# Designing a minibinder against a Methylomonas ParB/Sulfiredoxin domain

A tyrosine on one of the target's helices meets side chains from all three helices of the starting binder. The target is a ParB/Sulfiredoxin domain-containing protein from Methylomonas, possibly a single domain of it, and the binder has 64 residues. Every structure and outcome here is computed, and nothing is measured.

Target sequence: MRFRTPRDDYDFDIPDEWWSFAELDQLVSTPGPYYPYKSADAVQIVLLSDIEPPQRSKAIEPFKKYKLVPLLLAFRSPECGLPPIQLVELEDAVYRYRVTNGYHRFYSSIAVGYSHAPAVLFPK

Starting binder: GIEDLPPEVRRAMEAALRAARSGASDEAPIEKFLRLRDEFRKSPDLSEAELYVLWFREVGDDDQ

Structure prediction before any mutation:
Amino acid sequence: MRFRTPRDDYDFDIPDEWWSFAELDQLVSTPGPYYPYKSADAVQIVLLSDIEPPQRSKAIEPFKKYKLVPLLLAFRSPECGLPPIQLVELEDAVYRYRVTNGYHRFYSSIAVGYSHAPAVLFPK
Amino acid sequence: GIEDLPPEVRRAMEAALRAARSGASDEAPIEKFLRLRDEFRKSPDLSEAELYVLWFREVGDDDQ
Repeated sequence: MRFRTPRDDYDFDIPDEWWSFAELDQLVSTPGPYYPYKSADAVQIVLLSDIEPPQRSKAIEPFKKYKLVPLLLAFRSPECGLPPIQLVELEDAVYRYRVTNGYHRFYSSIAVGYSHAPAVLFPK
Repeated sequence: GIEDLPPEVRRAMEAALRAARSGASDEAPIEKFLRLRDEFRKSPDLSEAELYVLWFREVGDDDQ
């Protein structure tokens, strides 16, 4: 299935069979605009449209099935305490934030229809 | 953590993680993981949500 990033800058694909493994043809994720999380640190709820889509070489497979499918299952589980994604704030840039850790969670959040993500901001 | 799982469950989890980390097959790690999920669903003492968090902490988000 094909998706677009929130500002339509990029397309990405998640194979249809991976959705079946995650039982996502009947997706009822947790309510709200972001995935279930737990953190000892201060968390900011950040718009996905403010985050620069992380990119990798076209020579590398965009996603790992063994990472992405369990994340989609976790999104359906309201008791899950996944860690927040890690961001740095950008200066004088089109996007406000860049992902330092959260590649699969960023794209999975878009794919399931979330508008936000729980995040921790790190200094550069 | 993983060390707190019942011994039989821990061994199955470690086998799934070894399959994932070996890179030998795209299908074997997810098949093993889904069998674990099914076992967690059957047991009143095990939480699916805990499995998903444990798995995520072991495999991480980004490739290095």

That tyrosine is target Tyr66. The binder's second and third helices lie against the surface around it, and its acidic tail reaches target Arg56, Lys67 and Arg105. Each round edits the binder and is compared with the working design, the best so far, which changes only when edits are carried forward.

## Round 1

Do arginine in place of Glu31, valine in place of Tyr52 and arginine in place of Val53 compromise recognition of the target?

Prediction: Yes, recognition is compromised.

On helix 3, Tyr52 covers target Leu73, Ala74, Ser77 and Cys80, whereas valine reaches only Ala74. Arg53 trades packing for hydrogen bonds to the target backbone, and Arg31, on helix 2, gains target Phe21. The lost packing may outweigh these gains.

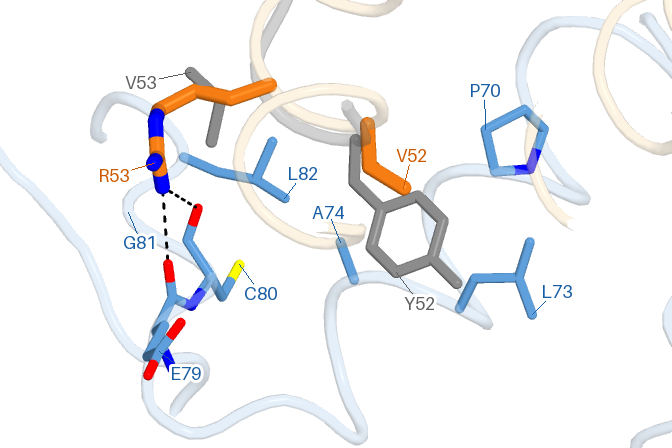
Val52 and Arg53 near target Leu73, Ala74 and Cys80, with old side chains gray, new ones orange and target residues blue. Dashes in these pictures mark polar contacts in a single prediction; only those that persist from model to model count as bonds in the text.

## Round 2

With tyrosine in place of Leu34, isoleucine in place of Val59 and histidine in place of Asp63, how would the binder fare?

Prediction: Likely worse than the working design.

In the tail, His63 meets target Pro54, Gln55 and Tyr103 but gives up salt bridges to Arg56 and Lys67. Tyr34 adds target Leu73, while Ile59 loses a backbone hydrogen bond to target Lys67. Binder Trp55 also stops packing against target Tyr66, so several losses could contribute.

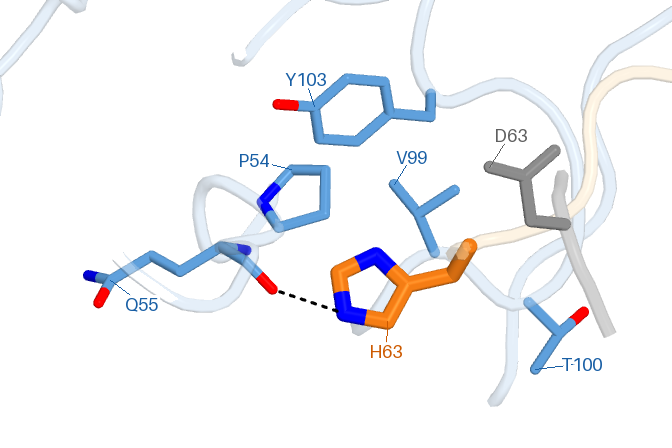
His63 near target Pro54, Gln55 and Tyr103, with the old binder overlaid on the new pose.

## Round 3

If we put glutamine in place of Glu27, glutamate in place of Arg37 and asparagine in place of Asp63, does the binder hold on differently?

Prediction: Yes, it loses much of its hold.

All three positions lose salt bridges: 27 to target Lys65, 37 to target Glu23, and 63 to target Arg56 and Lys67. Neutral amides cannot pair charges, and Glu37 now shares its former partner's charge. New bridges from binder Glu31 and Asp62 apparently fail to compensate.

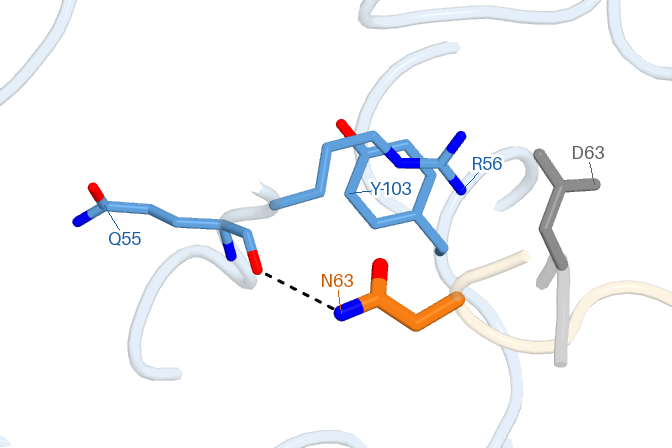
Asn63 near target Arg56 and Tyr103, with the old binder overlaid on the new pose.

## Round 4

Would you expect arginine in place of Ala20, valine in place of Ala49 and tryptophan in place of Tyr52 to help engagement?

Prediction: No, they should hinder it severely.

Despite its size, Trp52 keeps only target Leu73, suggesting that the double ring fits poorly. Val49 takes over target Ala74 and Ser77, and Arg20, on helix 1, still meets target Tyr66. Binder Pro29 loses that tyrosine.

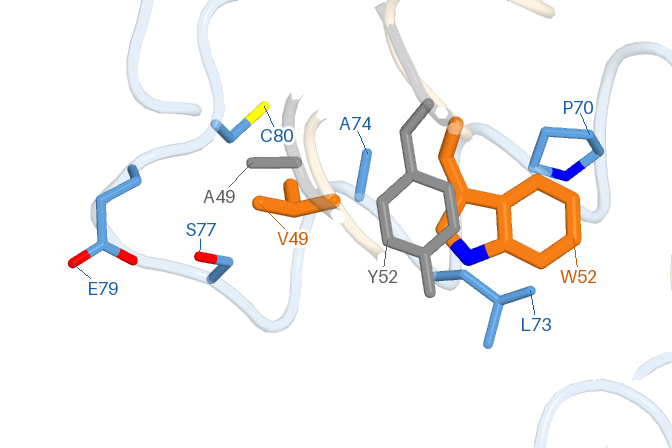
Trp52 and Val49 beside target Leu73, Ala74, Ser77 and Cys80.

## Round 5

Do alanine in place of Glu3, asparagine in place of Tyr52 and proline in place of Asp63 weaken binding?

Prediction: Yes, greatly.

Asn52 hydrogen-bonds to target Ser77 and the Cys80 backbone but leaves Leu73, and polar bonds may be a poor substitute for a ring here. Pro63 loses the aspartate's salt bridges and only grazes target Tyr103. Position 3 has no lasting contact either way.

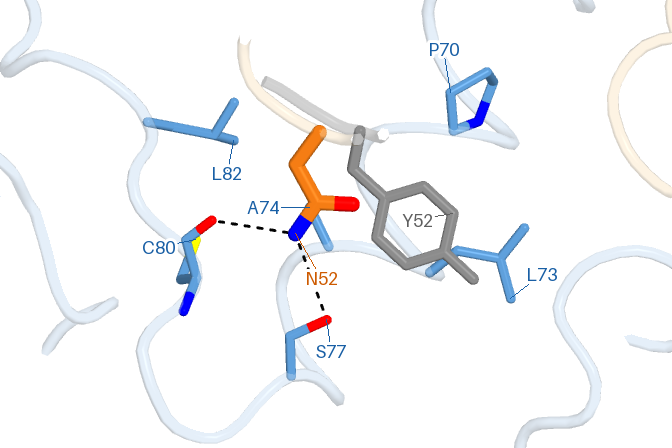
Asn52 among target Leu73, Ala74, Ser77 and Cys80.

## Round 6

Are phenylalanine in place of Leu34, glutamine in place of Phe56 and glycine in place of Asp63 an upgrade for binding?

Prediction: No, they are a steep downgrade.

Phe56, on helix 3, rests against target Leu71, Leu82, Pro83 and Arg105. Glutamine keeps only Leu82 and Pro83, bringing a polar amide to a largely oily patch. Gly63 forfeits the salt bridges at its position, and Phe34's added reach to target Val69 and Leu73 seems insufficient.

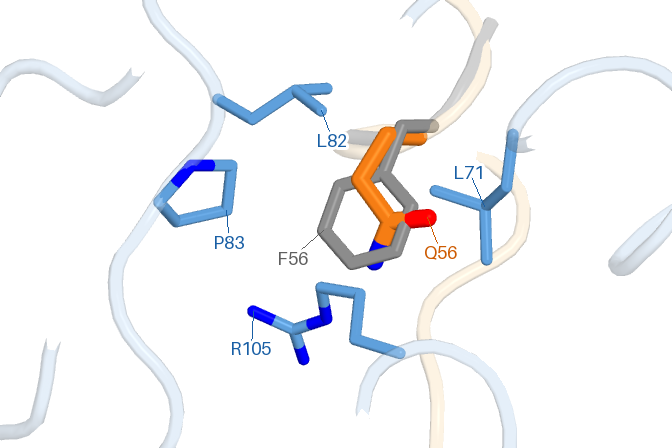
Gln56 facing target Leu71, Leu82, Pro83 and Arg105.

## Round 7

Do leucine in place of Ile30, phenylalanine in place of Tyr52 and proline in place of Asp61 compromise recognition?

Prediction: Yes, recognition suffers.

In the tail, Asp61 hydrogen-bonds to the backbone of target Tyr103, His104 and Arg105 and pairs with Arg105's charge. Proline loses all of this, making it the likeliest cause. Leu30 adds target Phe21 and Tyr66, while Phe52 retains just Leu73 and Ala74.

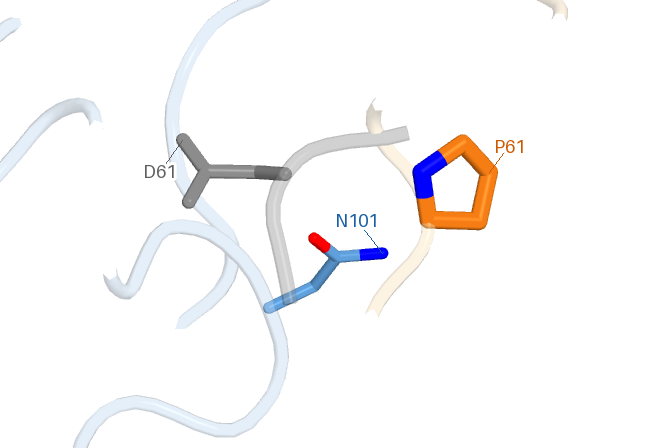
Pro61 near target Asn101, with the old binder overlaid on the new pose.

## Round 8

Were the binder to carry serine in place of Ala49, asparagine in place of Asp62 and proline in place of Asp63, how would it fare?

Prediction: Likely on par with the working design, which stays.

Ser49 keeps target Glu79 and Cys80. The tail changes partners: Asn62 hydrogen-bonds to target Asn101, and Pro63's backbone to target Arg56. The salt bridges at 63 therefore look replaceable, at least with binder Asp61 still anchored.

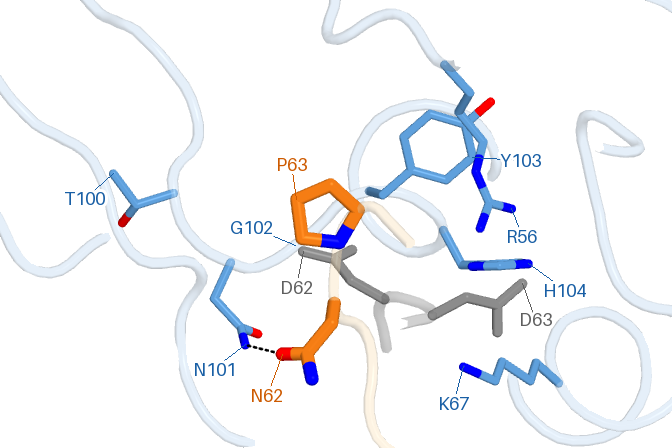
Asn62 and Pro63 near target Arg56, Lys67 and Asn101.

## Round 9

If we swap in alanine in place of Val59, histidine in place of Gly60 and asparagine in place of Asp61, does the hold change?

Prediction: Yes, it loosens sharply.

Asparagine resembles aspartate in shape but lacks its charge, and Asn61 makes no lasting contact. This suggests that the target's 103–105 segment wants a carboxylate. The other edits may contribute: His60 leans on target Lys67, while Ala59 loses its backbone hydrogen bond there.

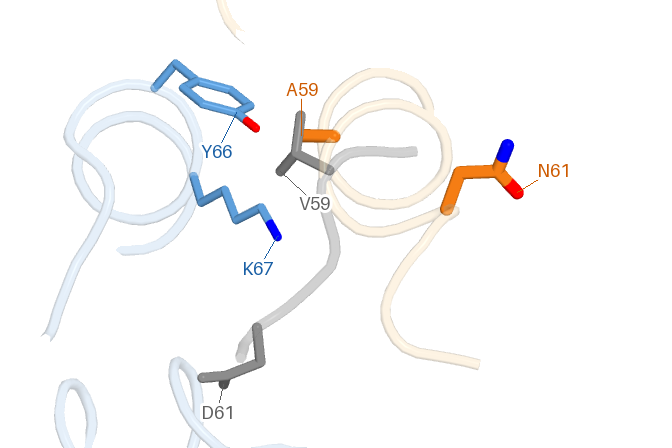
Asn61 and Ala59 with target Tyr66 and Lys67, the old binder overlaid on the new pose.

## Round 10

Would you expect valine in place of Pro29, phenylalanine in place of Ile30 and threonine in place of Phe56 to help engagement?

Prediction: Yes, they should help.

On helix 2, Phe30 keeps target Lys65 and Val69 and exchanges Pro70 for Phe21 and Tyr66, plausibly a good match between aromatic rings. Val29 stays against target Tyr66, and the smaller Thr56 retains target Leu71 and Leu82. Binder Asp61 gains backbone hydrogen bonds. No edit can be credited alone, and all three are carried forward.

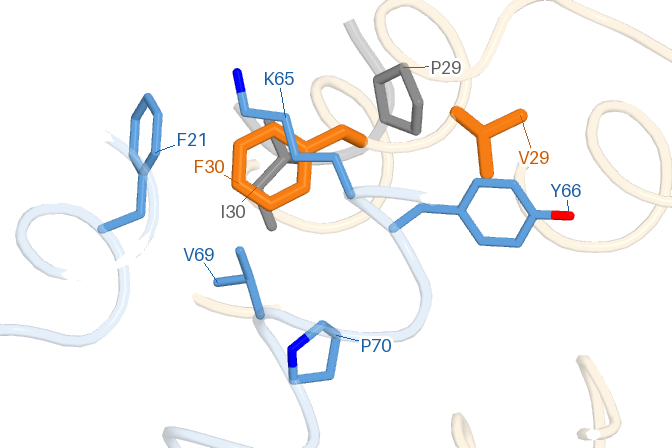
Phe30 and Val29 against target Phe21, Lys65, Tyr66 and Val69.

## Round 11

Do isoleucine in place of Val29, asparagine in place of Phe30 and alanine in place of Phe33 weaken binding?

Prediction: Yes, drastically.

Asn30 loses target Tyr66 and Val69, and Ala33 no longer reaches target Pro70 or Leu73. Ile29 keeps target Tyr66, but binder Asp26 loses contacts with target Lys64 and Lys65. Removing two rings probably strips helix 2 of much of its nonpolar face.

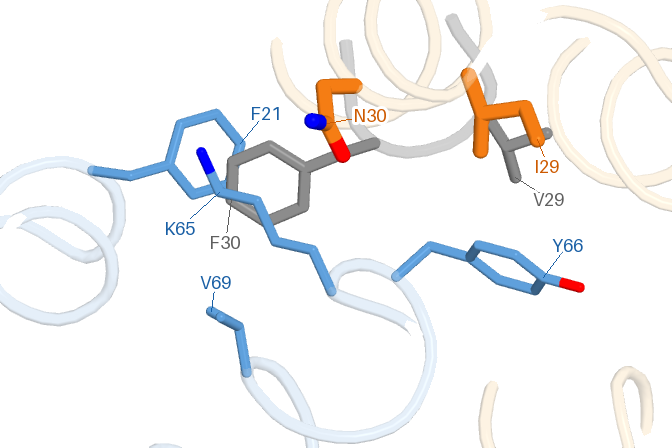
Asn30 and Ile29 near target Phe21, Lys65, Tyr66 and Val69.

## Round 12

Are histidine in place of Phe30, isoleucine in place of Tyr52 and histidine in place of Arg57 an upgrade for binding?

Prediction: No, they are a downgrade.

His30 keeps all of phenylalanine's partners, Ile52 adds target Pro70, and His57 slips back from target Pro83. These contacts hardly explain the result, though histidine's polarity may suit the pocket around 30 less well.

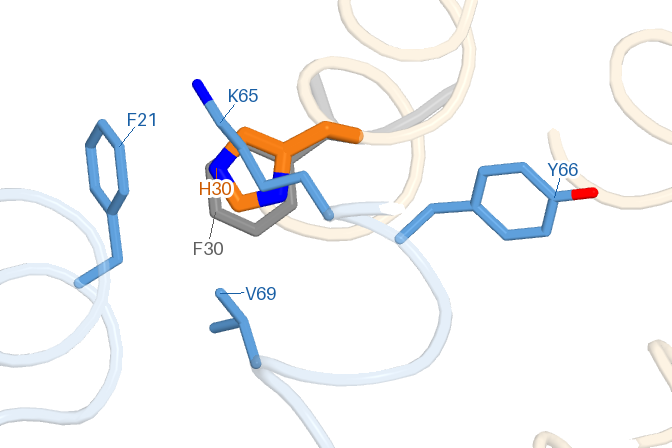
His30 among target Phe21, Lys65, Tyr66 and Val69.

## Round 13

Do glutamine in place of Phe30, leucine in place of Arg41 and threonine in place of Asp61 compromise recognition?

Prediction: Yes, severely.

Gln30 hydrogen-bonds to target Lys65 but leaves Tyr66 and Val69. Leu41 cannot keep the salt bridge to target Glu23. Thr61 replaces the aspartate's whole network with a backbone hydrogen bond to target Asn101. With helix 2 and the tail both disturbed, the cost cannot be apportioned.

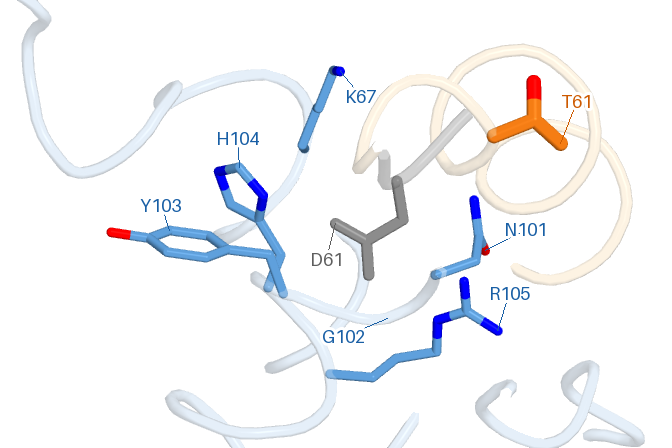
Thr61 beside target Asn101, Tyr103, His104 and Arg105.

## Round 14

With proline in place of Asp26, valine in place of Leu34 and tryptophan in place of Tyr52, how would the binder fare?

Prediction: Likely far worse than the working design.

Asp26, on helix 2, hydrogen-bonds to the backbone of target Lys65 and Tyr66. Proline merely touches Tyr66, and neighbouring binder Glu27 loses its salt bridge to Lys65. Val34 and Trp52 keep their predecessors' partners, which points toward position 26 without proving it responsible.

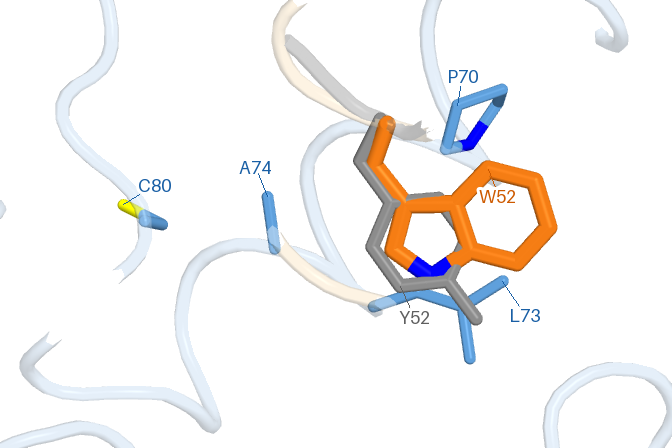
Trp52 beside target Pro70, Leu73, Ala74 and Cys80.

## Round 15

If we put phenylalanine in place of Val29, leucine in place of Phe30 and tryptophan in place of Phe33, does the binder hold on differently?

Prediction: Yes, it holds on far less well.

Phe29 adds target Lys65 and Trp33 keeps target Pro70 and Leu73, but Leu30 retains only target Phe21. Binder Asp26 loses its hydrogen bonds to the target backbone. Leucine reached further in round 7, so its bulkier neighbours may be displacing the helix.

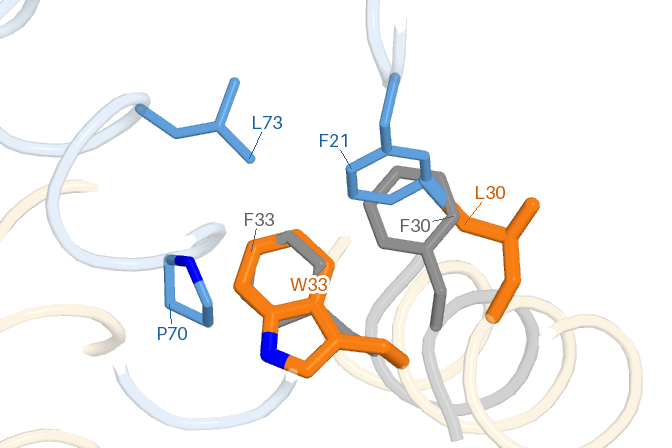
Leu30 and Trp33 near target Phe21, Pro70 and Leu73, with the old binder overlaid on the new pose.

## Round 16

Would you expect phenylalanine in place of Ala20, serine in place of Leu34 and valine in place of Ala49 to help engagement?

Prediction: No, engagement seems unaffected.

Phe20 still meets target Tyr66, and Ser34 target Phe21. Val49 extends from target Cys80 to Ala74, Ser77 and Glu79 without evident net benefit. These positions appear tolerant, although opposing effects could cancel. The working design stays.

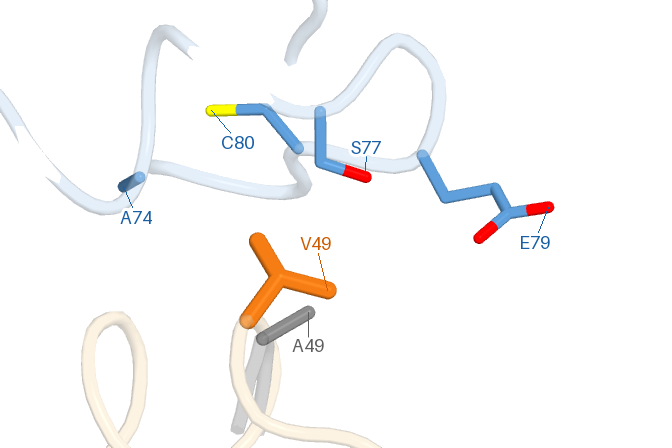
Val49 against target Ala74, Ser77, Glu79 and Cys80.

## Round 17

Do aspartate in place of Glu27, tryptophan in place of Phe30 and isoleucine in place of Thr56 weaken binding?

Prediction: No, binding looks unaffected.

Each edit preserves the relevant chemistry. Asp27 still pairs with target Lys65, Trp30 keeps phenylalanine's partners and adds target Pro70, and Ile56, branched like threonine, adds target Pro83. The edits are not kept.

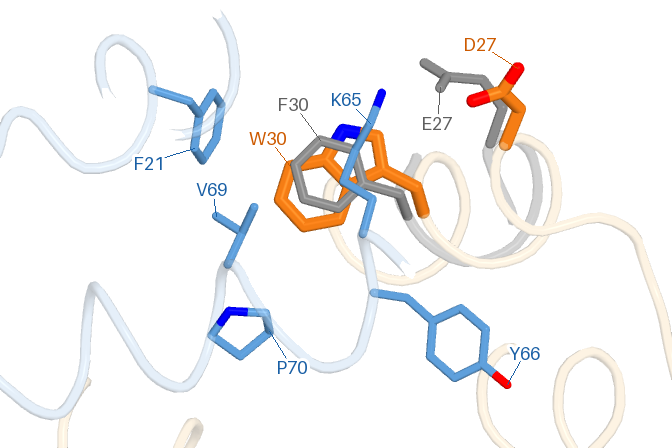
Trp30 and Asp27 near target Phe21, Lys65, Tyr66 and Pro70.

## Round 18

Are asparagine in place of Phe30, tyrosine in place of Phe33 and histidine in place of Arg57 an upgrade for binding?

Prediction: No, they are a large downgrade.

Asn30 hydrogen-bonds to the backbone of target Tyr66 but abandons Phe21 and Val69. Tyr33 loses target Leu73, His57 loses target Pro83, and binder Asp26 again loses its bonds to the target backbone. A small polar residue at 30 seems a poor fit even with a ring remaining at 33.

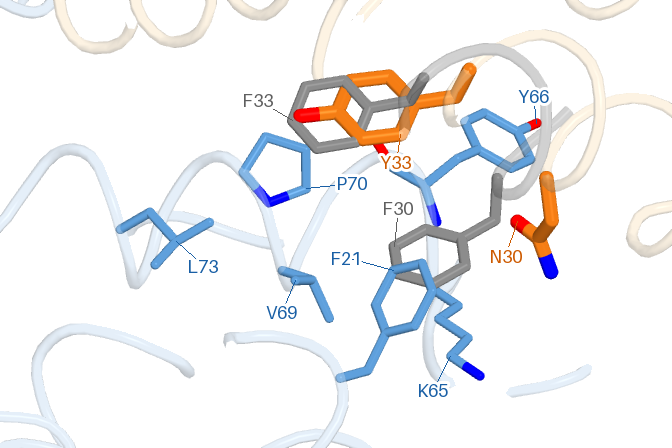
Asn30 and Tyr33 near target Phe21, Tyr66, Val69 and Pro70.

## Round 19

Do phenylalanine in place of Tyr52, glutamate in place of Asp62 and proline in place of Asp63 compromise recognition?

Prediction: No, recognition improves.

Phe52 keeps target Leu73 and Ala74 and adds Cys80. Pro63 gives up a salt bridge but settles against target Pro54, Val99 and Thr100, and the backbones of both Glu62 and Pro63 hydrogen-bond to target Arg56. Phe52 and Pro63 each appeared in poorer variants, so any benefit probably depends on context. All three edits are carried forward.

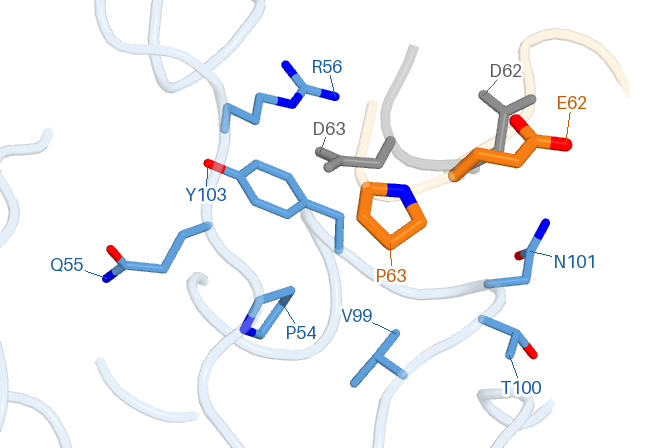
Pro63 and Glu62 against target Pro54, Arg56, Val99 and Thr100.

## The best design

The best design combines the edits of rounds 10 and 19. It is predicted to bind far better than the starting binder, with a confidently modelled interface.

Final binder: GIEDLPPEVRRAMEAALRAARSGASDEAVFEKFLRLRDEFRKSPDLSEAELFVLWTREVGDEPQ

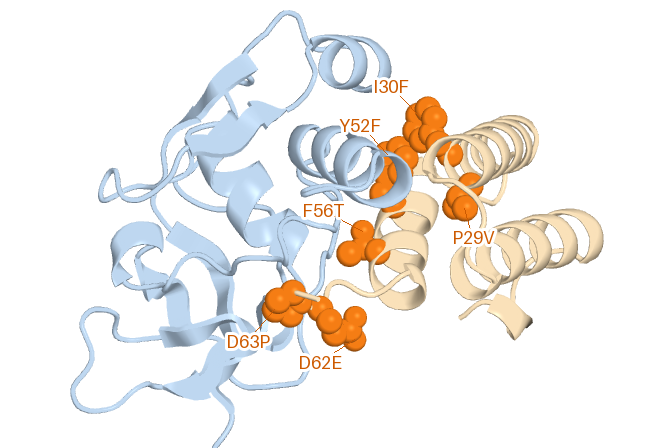
The final complex, with the target pale blue, the binder pale orange and side chains that differ from the start as orange spheres.

## What this target wants

Because the edits come in groups, preferences at single positions remain inferences. On binder helix 2, the predictions favor a large aromatic side chain at 30, phenylalanine or possibly tryptophan, against target Phe21, Lys65, Tyr66 and Val69. They also favor Val29 and Phe33 beside it, Asp26 bonding to the target backbone, and an acid at 27 for target Lys65.

On helix 3, they favor phenylalanine or tyrosine at 52 over target Leu73 and Ala74, and threonine or isoleucine at 56 against target Leu71 and Leu82. Binder Trp55, never edited, contacts target Tyr66 and Pro70.

In the tail, they favor Asp61 against target residues 103–105, followed in the best design by Glu62 and Pro63. Binder positions 20, 34 and 49 appear more forgiving.

The predictions disfavor polar side chains at 30, small residues or tryptophan at 52, proline at 26, added bulk at 29 and 33 together, and every tested replacement of Asp61.